The target was a class I tRNA ligase family protein from Bacillota, possibly a single domain of it: MNRSLAFAGKSFESRVPAGSMNEDWKSALTELYRKAGVLIEDGHLKEALELIFAHVRRANKYFDEQKPWIQVKQNREACAHTLFTCVQIIANFAQLLHPFLPFSCDKIRTFLSLGEPGWHWTDVPAGRTVHKLELLFERIDLSRIEEETKALGRGGEREH

The starting binder was an 85-residue minibinder: MFRRLRERLRRSPMSPEGRRAFERNEEALERYAEAYAAGRMSSRELGRRAAEIFPSREDRREFLIGLLQVDPEAQRAFAEEFRRR

Modelled complex:
Amino acid sequence: MNRSLAFAGKSFESRVPAGSMNEDWKSALTELYRKAGVLIEDGHLKEALELIFAHVRRANKYFDEQKPWIQVKQNREACAHTLFTCVQIIANFAQLLHPFLPFSCDKIRTFLSLGEPGWHWTDVPAGRTVHKLELLFERIDLSRIEEETKALGRGGEREH
Amino acid sequence: MFRRLRERLRRSPMSPEGRRAFERNEEALERYAEAYAAGRMSSRELGRRAAEIFPSREDRREFLIGLLQVDPEAQRAFAEEFRRR
């Protein structure tokens, strides 16, 4: 069911939609920075990663439940809200996951033209160019993360 | 690995005080980083050791983030463990 992933670039001319932010998501990710930050500071690295991925899975579910490929034809404002929210979520995941998966997250930061990463909520303004928006979710997908980790390990794989 | 960690921390938002703590404690931090990479020290123990050295929680976080970013074996281990779930 991949039709939803292709429509965003076409419908919004490859720019971040002029939509509102889902404030529950902004609040949840702001708290995630705090909770994951404390876990990292205390060396609970696996727990920090798991907590972040739990939110990634919730974000994927949110996207699928909103069905923006249907919204775009029925309520363009709702579609803009969903897509704007998801772009913000992805940008912040690129910061939250950066300690664990720096290669993949740097690609997302370049793709979204983000500044230097920080450990706090960041915004992606409406109107910014985002070609093939659907690729952002693929970059965070578990199978994609696995491929990127293998690429990062290439230099040392033969050391035993 | 520790050479790459030093270089990465120079570009990080670590405070001047944190950088001085890093420099004063390089020998200890290198031993801790090597023990962690070898599996002789847990990341929780590494966090406790870092807390003794770095003056702020933010600088401690930057040290641990920098270490993760220069250790591809740790990154691979995270991906493998997560995949099992």
């Amino acid at each position: 069911m991949n039709r939803s992933l292709a429509f965003a670039g076409k419908s919004f001319e490859s720019r971040v939609p002029a939509g509102s932010m889902n404030e529950d998501w902004k609040s949840a990710l702001t708290e995630l920075y705090r909770k994951a930050g404390v876990l990292i500071e205390d060396g609970h690295l696996k727990e920090a990663l798991e907590l972040i991925f739990a939110h990634v899975r919730r974000a994927n579910k949110y996207f699928d439940e909103q069905k923006p490929w249907i919204q775009v034809k029925q309520n363009r404002e709702a579609c803009a809200h969903t897509l704007f929210t998801c772009v913000q979520i992805i940008a912040n995941f690129a910061q939250l996951l950066h300690p664990f998966l720096p290669f993949s997250c740097d690609k997302i930061r370049t793709f979204l033209s983000l500044g230097e990463p920080g450990w706090h909520w960041t915004d992606v303004p409406a109107g910014r160019t985002v070609h093939k928006l659907e690729l952002l979710f693929e970059r965070i997908d578990l199978s994609r993360i696995e491929e990127e980790t293998k690429a990062l390990g290439r230099g040392g794989e033969r050391e035993h | 690995m520790f050479r790459r960690l030093r270089e990465r921390l120079r570009r990080s938002p670590m405070s001047p005080e944190g950088r001085r703590a890093f420099e004063r404690n390089e020998e200890a931090l290198e031993r801790y980083a090597e023990a962690y990479a070898a599996g002789r020290m847990s990341s929780r123990e590494l966090g406790r050791r870092a807390a003794e050295i770095f003056p702020s929680r933010e600088d401690r976080r930057e040290f641990l983030i920098g270490l993760l970013q220069v250790d591809p074996e740790a990154q691979r281990a995270f991906a493998e463990e997560f995949r099992r779930r």

The site was largely helical. It included a polar edge around target E41, G43, H44 and E47, facing binder S43, R44, R57, R60 and R61. Beside it lay a hydrophobic patch of target I40, L45, L49, P99 and F100, covered by binder helices 4 and 5.

All structures and binding effects described here were computed, not measured. Each design was compared with the baseline, the best design up to that point.

## Design 1: S43V/P72Y

S43V/P72Y was predicted to destabilize the complex severely. Binder S43 had hydrogen-bonded to the backbone of target G43 and packed against L45, while P72 had no stable contact. Valine lacks serine's hydroxyl, but with no reliable pose for the variant, neither mutation could be singled out.

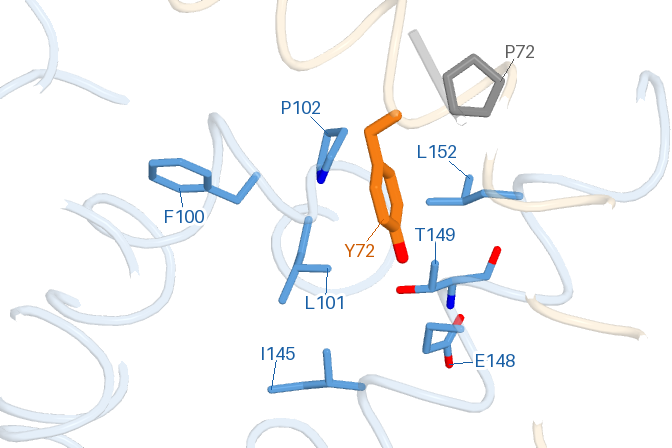
P72Y overlaid on the earlier pose near target F100, P102 and L152, with the old side chain gray, the new one orange and target residues blue. Here and below, any dashes link polar atoms that lie close in one sampled model; the discussion ignores those that don't recur across predictions.

## Design 2: P72E/Q75A

P72E/Q75A underperformed badly in silico. Binder Q75 had rested against target P102, which alanine might not reach, and replacing P72 could have altered helix 5. The pose was again too uncertain to test either idea.

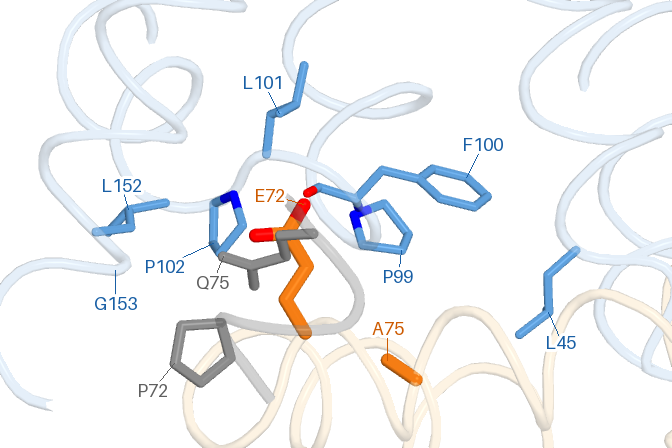
P72E/Q75A overlaid on the earlier pose near target P99, F100 and P102.

## Design 3: Q69M

Q69M was predicted to stabilize the complex greatly and became the baseline. Glutamine on helix 4 had hydrogen-bonded to target H98 and touched P99. Methionine gave up the bond but lay against H98, P99 and P102, suggesting that a flexible nonpolar chain suited these rings.

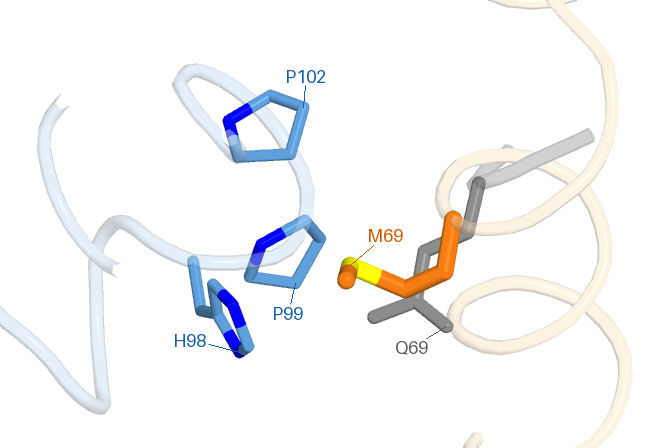
Q69M beside target H98, P99 and P102.

## Design 4: P72Q

P72Q made no appreciable difference in silico and was not kept. Glutamine only grazed target L152, where proline had made no lasting contact. Proline itself thus seemed dispensable here.

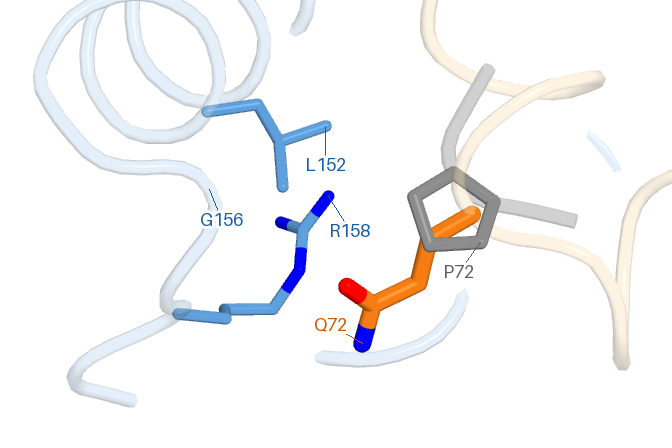
P72Q near target L152, G156 and R158.

## Design 5: Q75F

A large predicted destabilization followed Q75F. Glutamine had by now only brushed target P102, whereas phenylalanine packed against P99, F100 and P102. Elsewhere, binder R44 lost its salt bridge to E47, R60 its hydrogen bond to E41, and L64 its contact with I40. The bulky ring may have gained local packing at the expense of the wider fit.

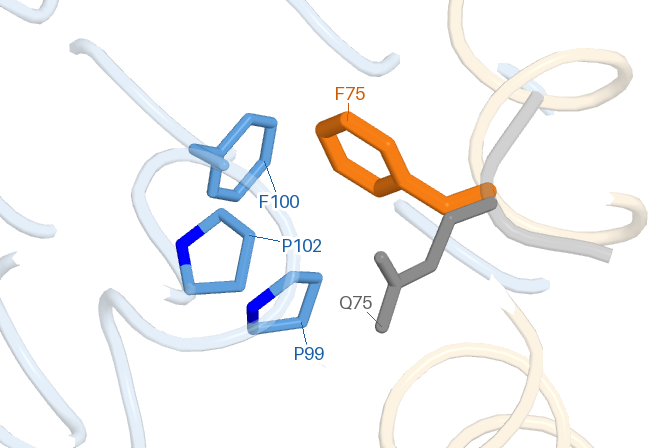
Q75F against target P99, F100 and P102, with the old binder overlaid on the new pose.

## Design 6: F82M

F82M underperformed the baseline in silico. Phenylalanine on helix 5 had packed against target K46, L49 and E50, with a backbone hydrogen bond to K46. Methionine retained only the K46 and L49 packing, so a broad ring probably covered this surface better.

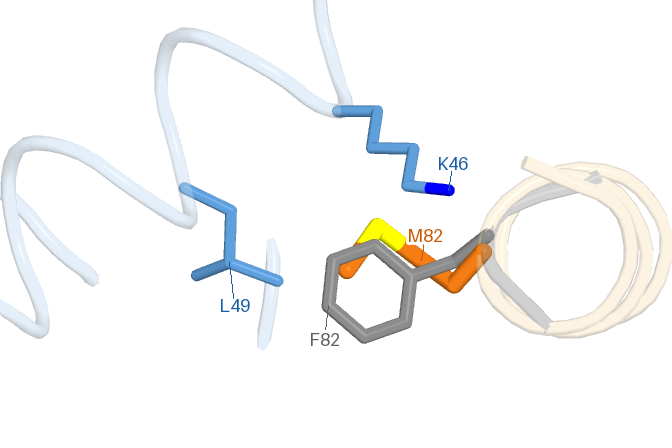
F82M beside target K46 and L49, with the old binder overlaid on the new pose.

## Design 7: L64I/F82Y

L64I/F82Y outperformed the baseline in silico and replaced it. Isoleucine packed against target I40, as leucine had. Tyrosine preserved the aromatic ring, the K46 hydrogen bond and the K46 and L49 packing, though not the E50 contact. These contacts explained neither the gain nor which mutation supplied it.

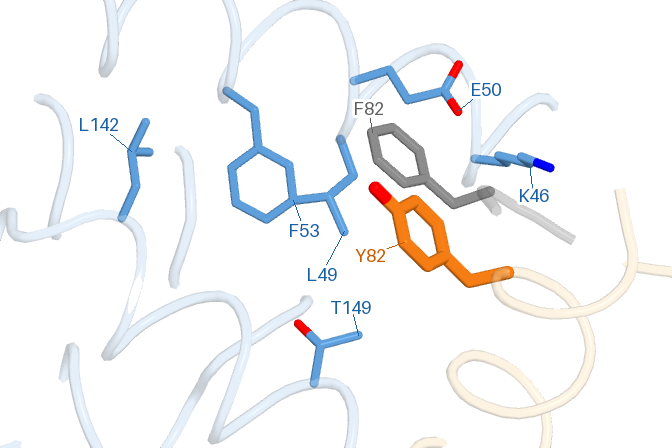
F82Y among target K46, L49, E50 and F53.

## Design 8: F78K

F78K was predicted to destabilize the complex sharply. Binder F78 had sat against target L45, L49 and F100. Lysine kept L45 and hydrogen-bonded to the P99 backbone, but the binder shifted, and S43 and R44 lost their bonds to G43. A charged side chain was probably a poor substitute in this hydrophobic patch.

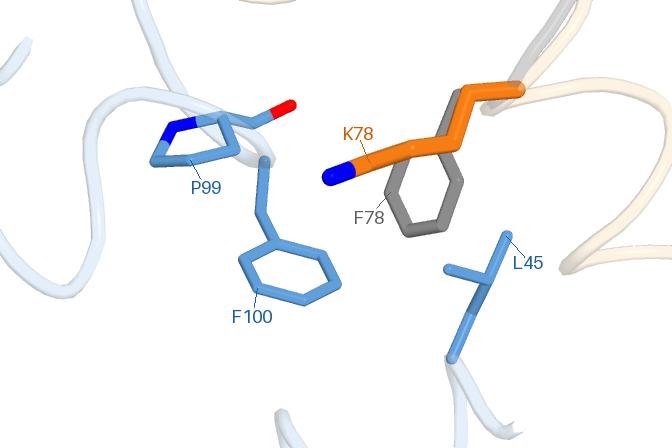
F78K near target L45, P99 and F100, with the old binder overlaid on the new pose.

## Design 9: R57L

R57L underperformed by a wide margin in silico. Arginine on helix 4 had formed salt bridges with target E41 and D42. Leucine still touched E41 but could pair with neither carboxylate, which pointed to charge as the important property.

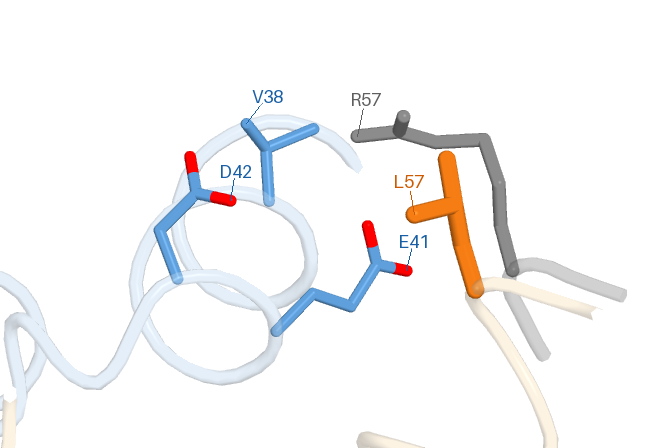
R57L facing target V38, E41 and D42.

## Design 10: I64L/Q75M

The predicted effect of I64L/Q75M was destabilizing. The restored leucine only skimmed target I40, against which isoleucine had packed. Methionine reached F100, where glutamine had made only glancing contacts nearby, and binder L68 moved from P99 to F100. Either mutation could have disturbed the fit.

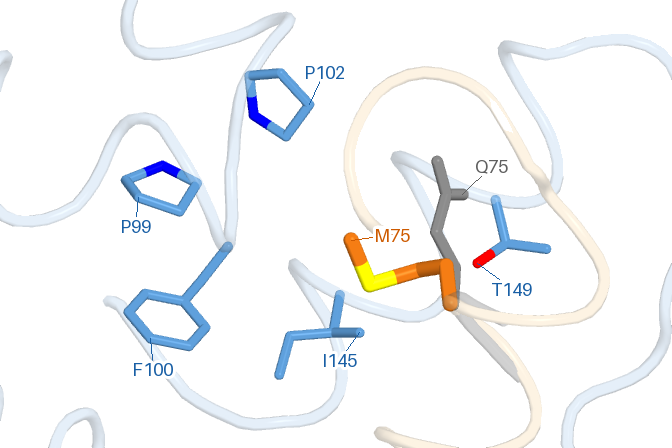
Q75M near target P99, F100 and P102, with the old binder overlaid on the new pose.

## Design 11: S43N/L68W

S43N/L68W fell far short of the baseline in silico. Asparagine kept the hydrogen bond to target G43 but lost L45. Tryptophan left leucine's partner P99 for L45, K46, L49 and F100. The binder shifted, and R44 lost its hold on G43, H44 and E47. Crowding by the large indole was a plausible cause, although S43N may have contributed.

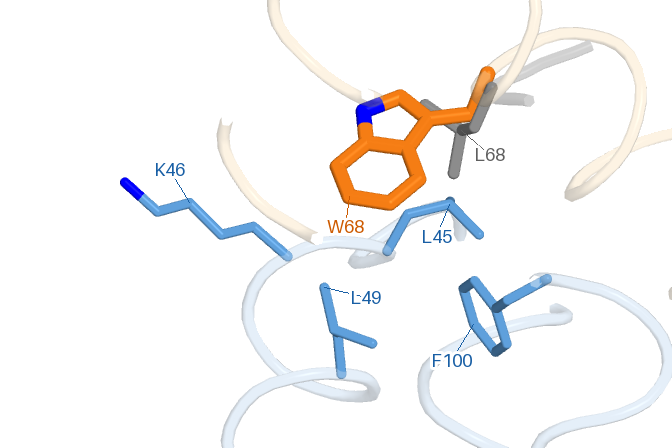
L68W against target L45, K46, L49 and F100, with the old binder overlaid on the new pose.

## Design 12: E80A

E80A left predicted stability essentially unchanged and was not adopted. Neither side chain at this helix 5 position engaged the target steadily. A new backbone hydrogen bond between binder R84 and target K46 brought no evident benefit.

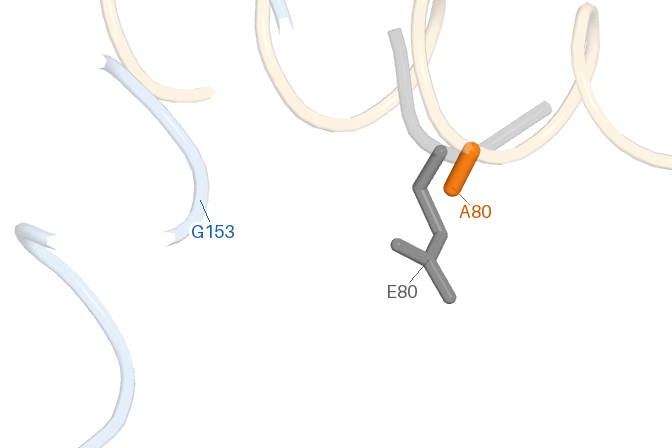
E80A with target G153.

## Design 13: E62M/R76L

E62M/R76L was predicted to destabilize the complex. Binder E62 had grazed target W119, and R76 had brushed L152, G155 and G156. Neither replacement made a stable contact. Such faint interactions hardly explained the loss, though exposing nonpolar side chains to solvent may have been unfavorable.

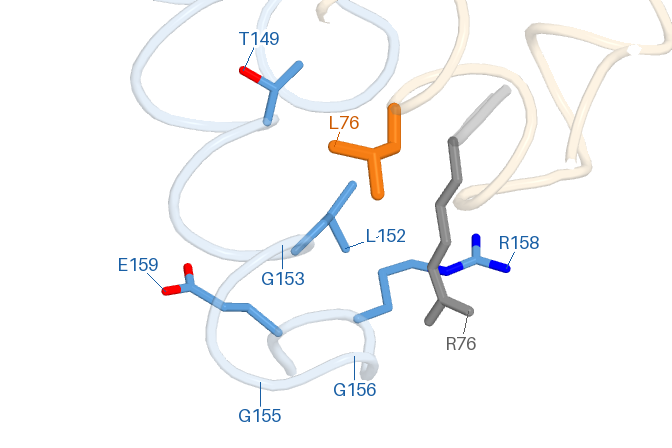
R76L near target L152, G155 and G156.

## Design 14: R44K/R85E

R44K/R85E performed on a par with the baseline in silico and was set aside. Lysine kept the backbone bond to target G43 and the packing on H44, but lost the H44 hydrogen bond and the E47 salt bridge. At the binder's C-terminus, glutamate turned a slight touch on K46 into packing and a backbone hydrogen bond, while approaching the like-charged E47. Gains and losses may have cancelled.

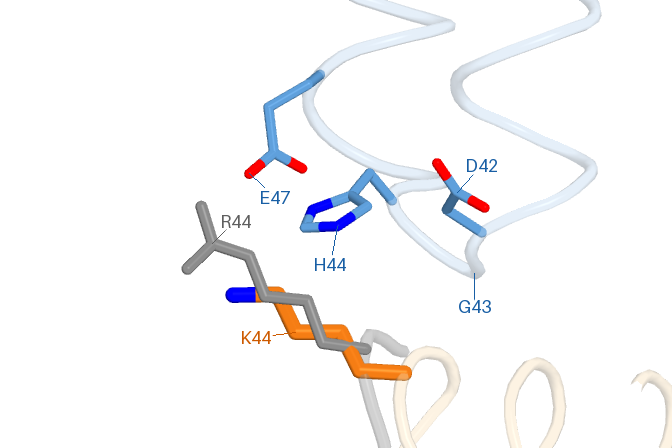
R44K beside target G43, H44 and E47.

## Design 15: R57H/R60A

For R57H/R60A, the prediction was strong destabilization. Histidine, shorter and mostly neutral, touched target E41 without the salt bridges of R57. Alanine lost the bond of R60 to the E41 backbone and its salt bridge to D42. The mutations were not separated, but the result echoed R57L in suggesting that this acidic edge needed positive partners.

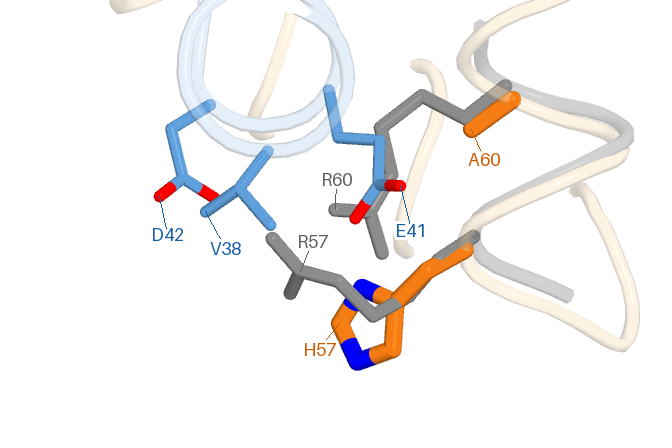
R57H/R60A facing target V38, E41 and D42.

## Design 16: M69Q/Q75N

M69Q/Q75N was predicted to stabilize the complex and became the baseline. Glutamine at 69 regained its hydrogen bond to target H98, giving up methionine's P99 contact. Asparagine at 75 replaced glancing contacts with hydrogen bonds to the P99 and F100 backbone and packing on P102. The shorter amide seemed well placed for that backbone, but it was never tested alone, and the best residue at 69 may have depended on its neighbors.

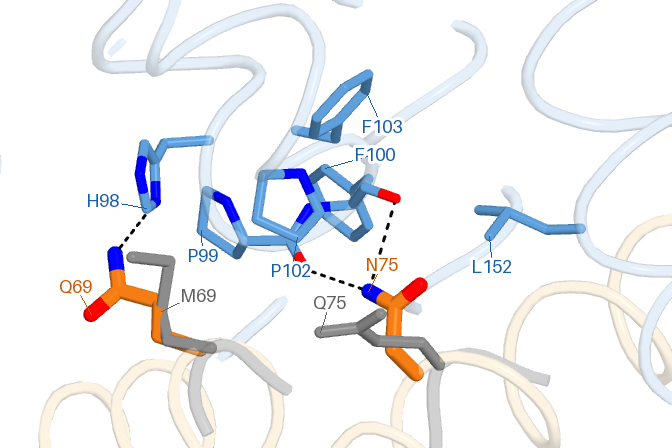
M69Q/Q75N beside target H98, P99, F100 and P102.

## Design 17: F78K

On the new baseline, F78K underperformed drastically in silico. Lysine abandoned target L45, L49 and F100 and barely reached E148 and L152. The pose moved, and binder N75 lost its backbone partners. As in design 8, the phenyl ring appeared to hold the binder in register.

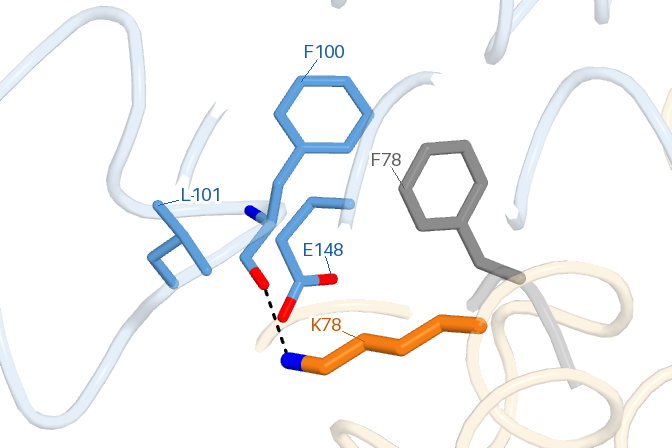
F78K near target F100, L101 and E148, with the old binder overlaid on the new pose.

## The resulting binder

Design 16 was the best overall, carrying L64I/Q75N/F82Y relative to the start. It far outperformed the starting binder in silico, with a confidently modelled interface.

Its sequence was: MFRRLRERLRRSPMSPEGRRAFERNEEALERYAEAYAAGRMSSRELGRRAAEIFPSREDRREFIIGLLQVDPEANRAFAEEYRRR

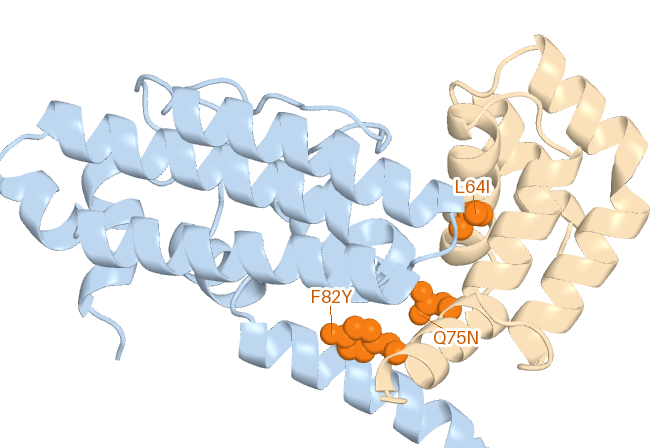
The final complex, with the target pale blue, the binder pale orange and side chains differing from the start as orange spheres.

The predictions favored a hydrophobic center bordered by well-placed polar groups. At the center, they favored phenylalanine at binder 78 against target L45, L49 and F100, and an aromatic ring at 82 against K46 and L49. The best design placed aliphatic I64, I65 and L68 over target I40, L45 and P99.

At the acidic edge, they favored arginine at 57 for target E41 and D42, accompanied by R60 and R61, while S43 and R44 bonded to the G43 backbone. Near target H98 to P102, methionine at 69 was favored alongside Q75, but glutamine at 69 paired with asparagine at 75 did better still.

The predictions argued against lysine at 78, loss of positive charge at 57 and phenylalanine at 75. Less certainly, because the mutations came in pairs, they disfavored tryptophan at 68, methionine at 75, replacement of S43 and nonpolar residues at 62 and 76.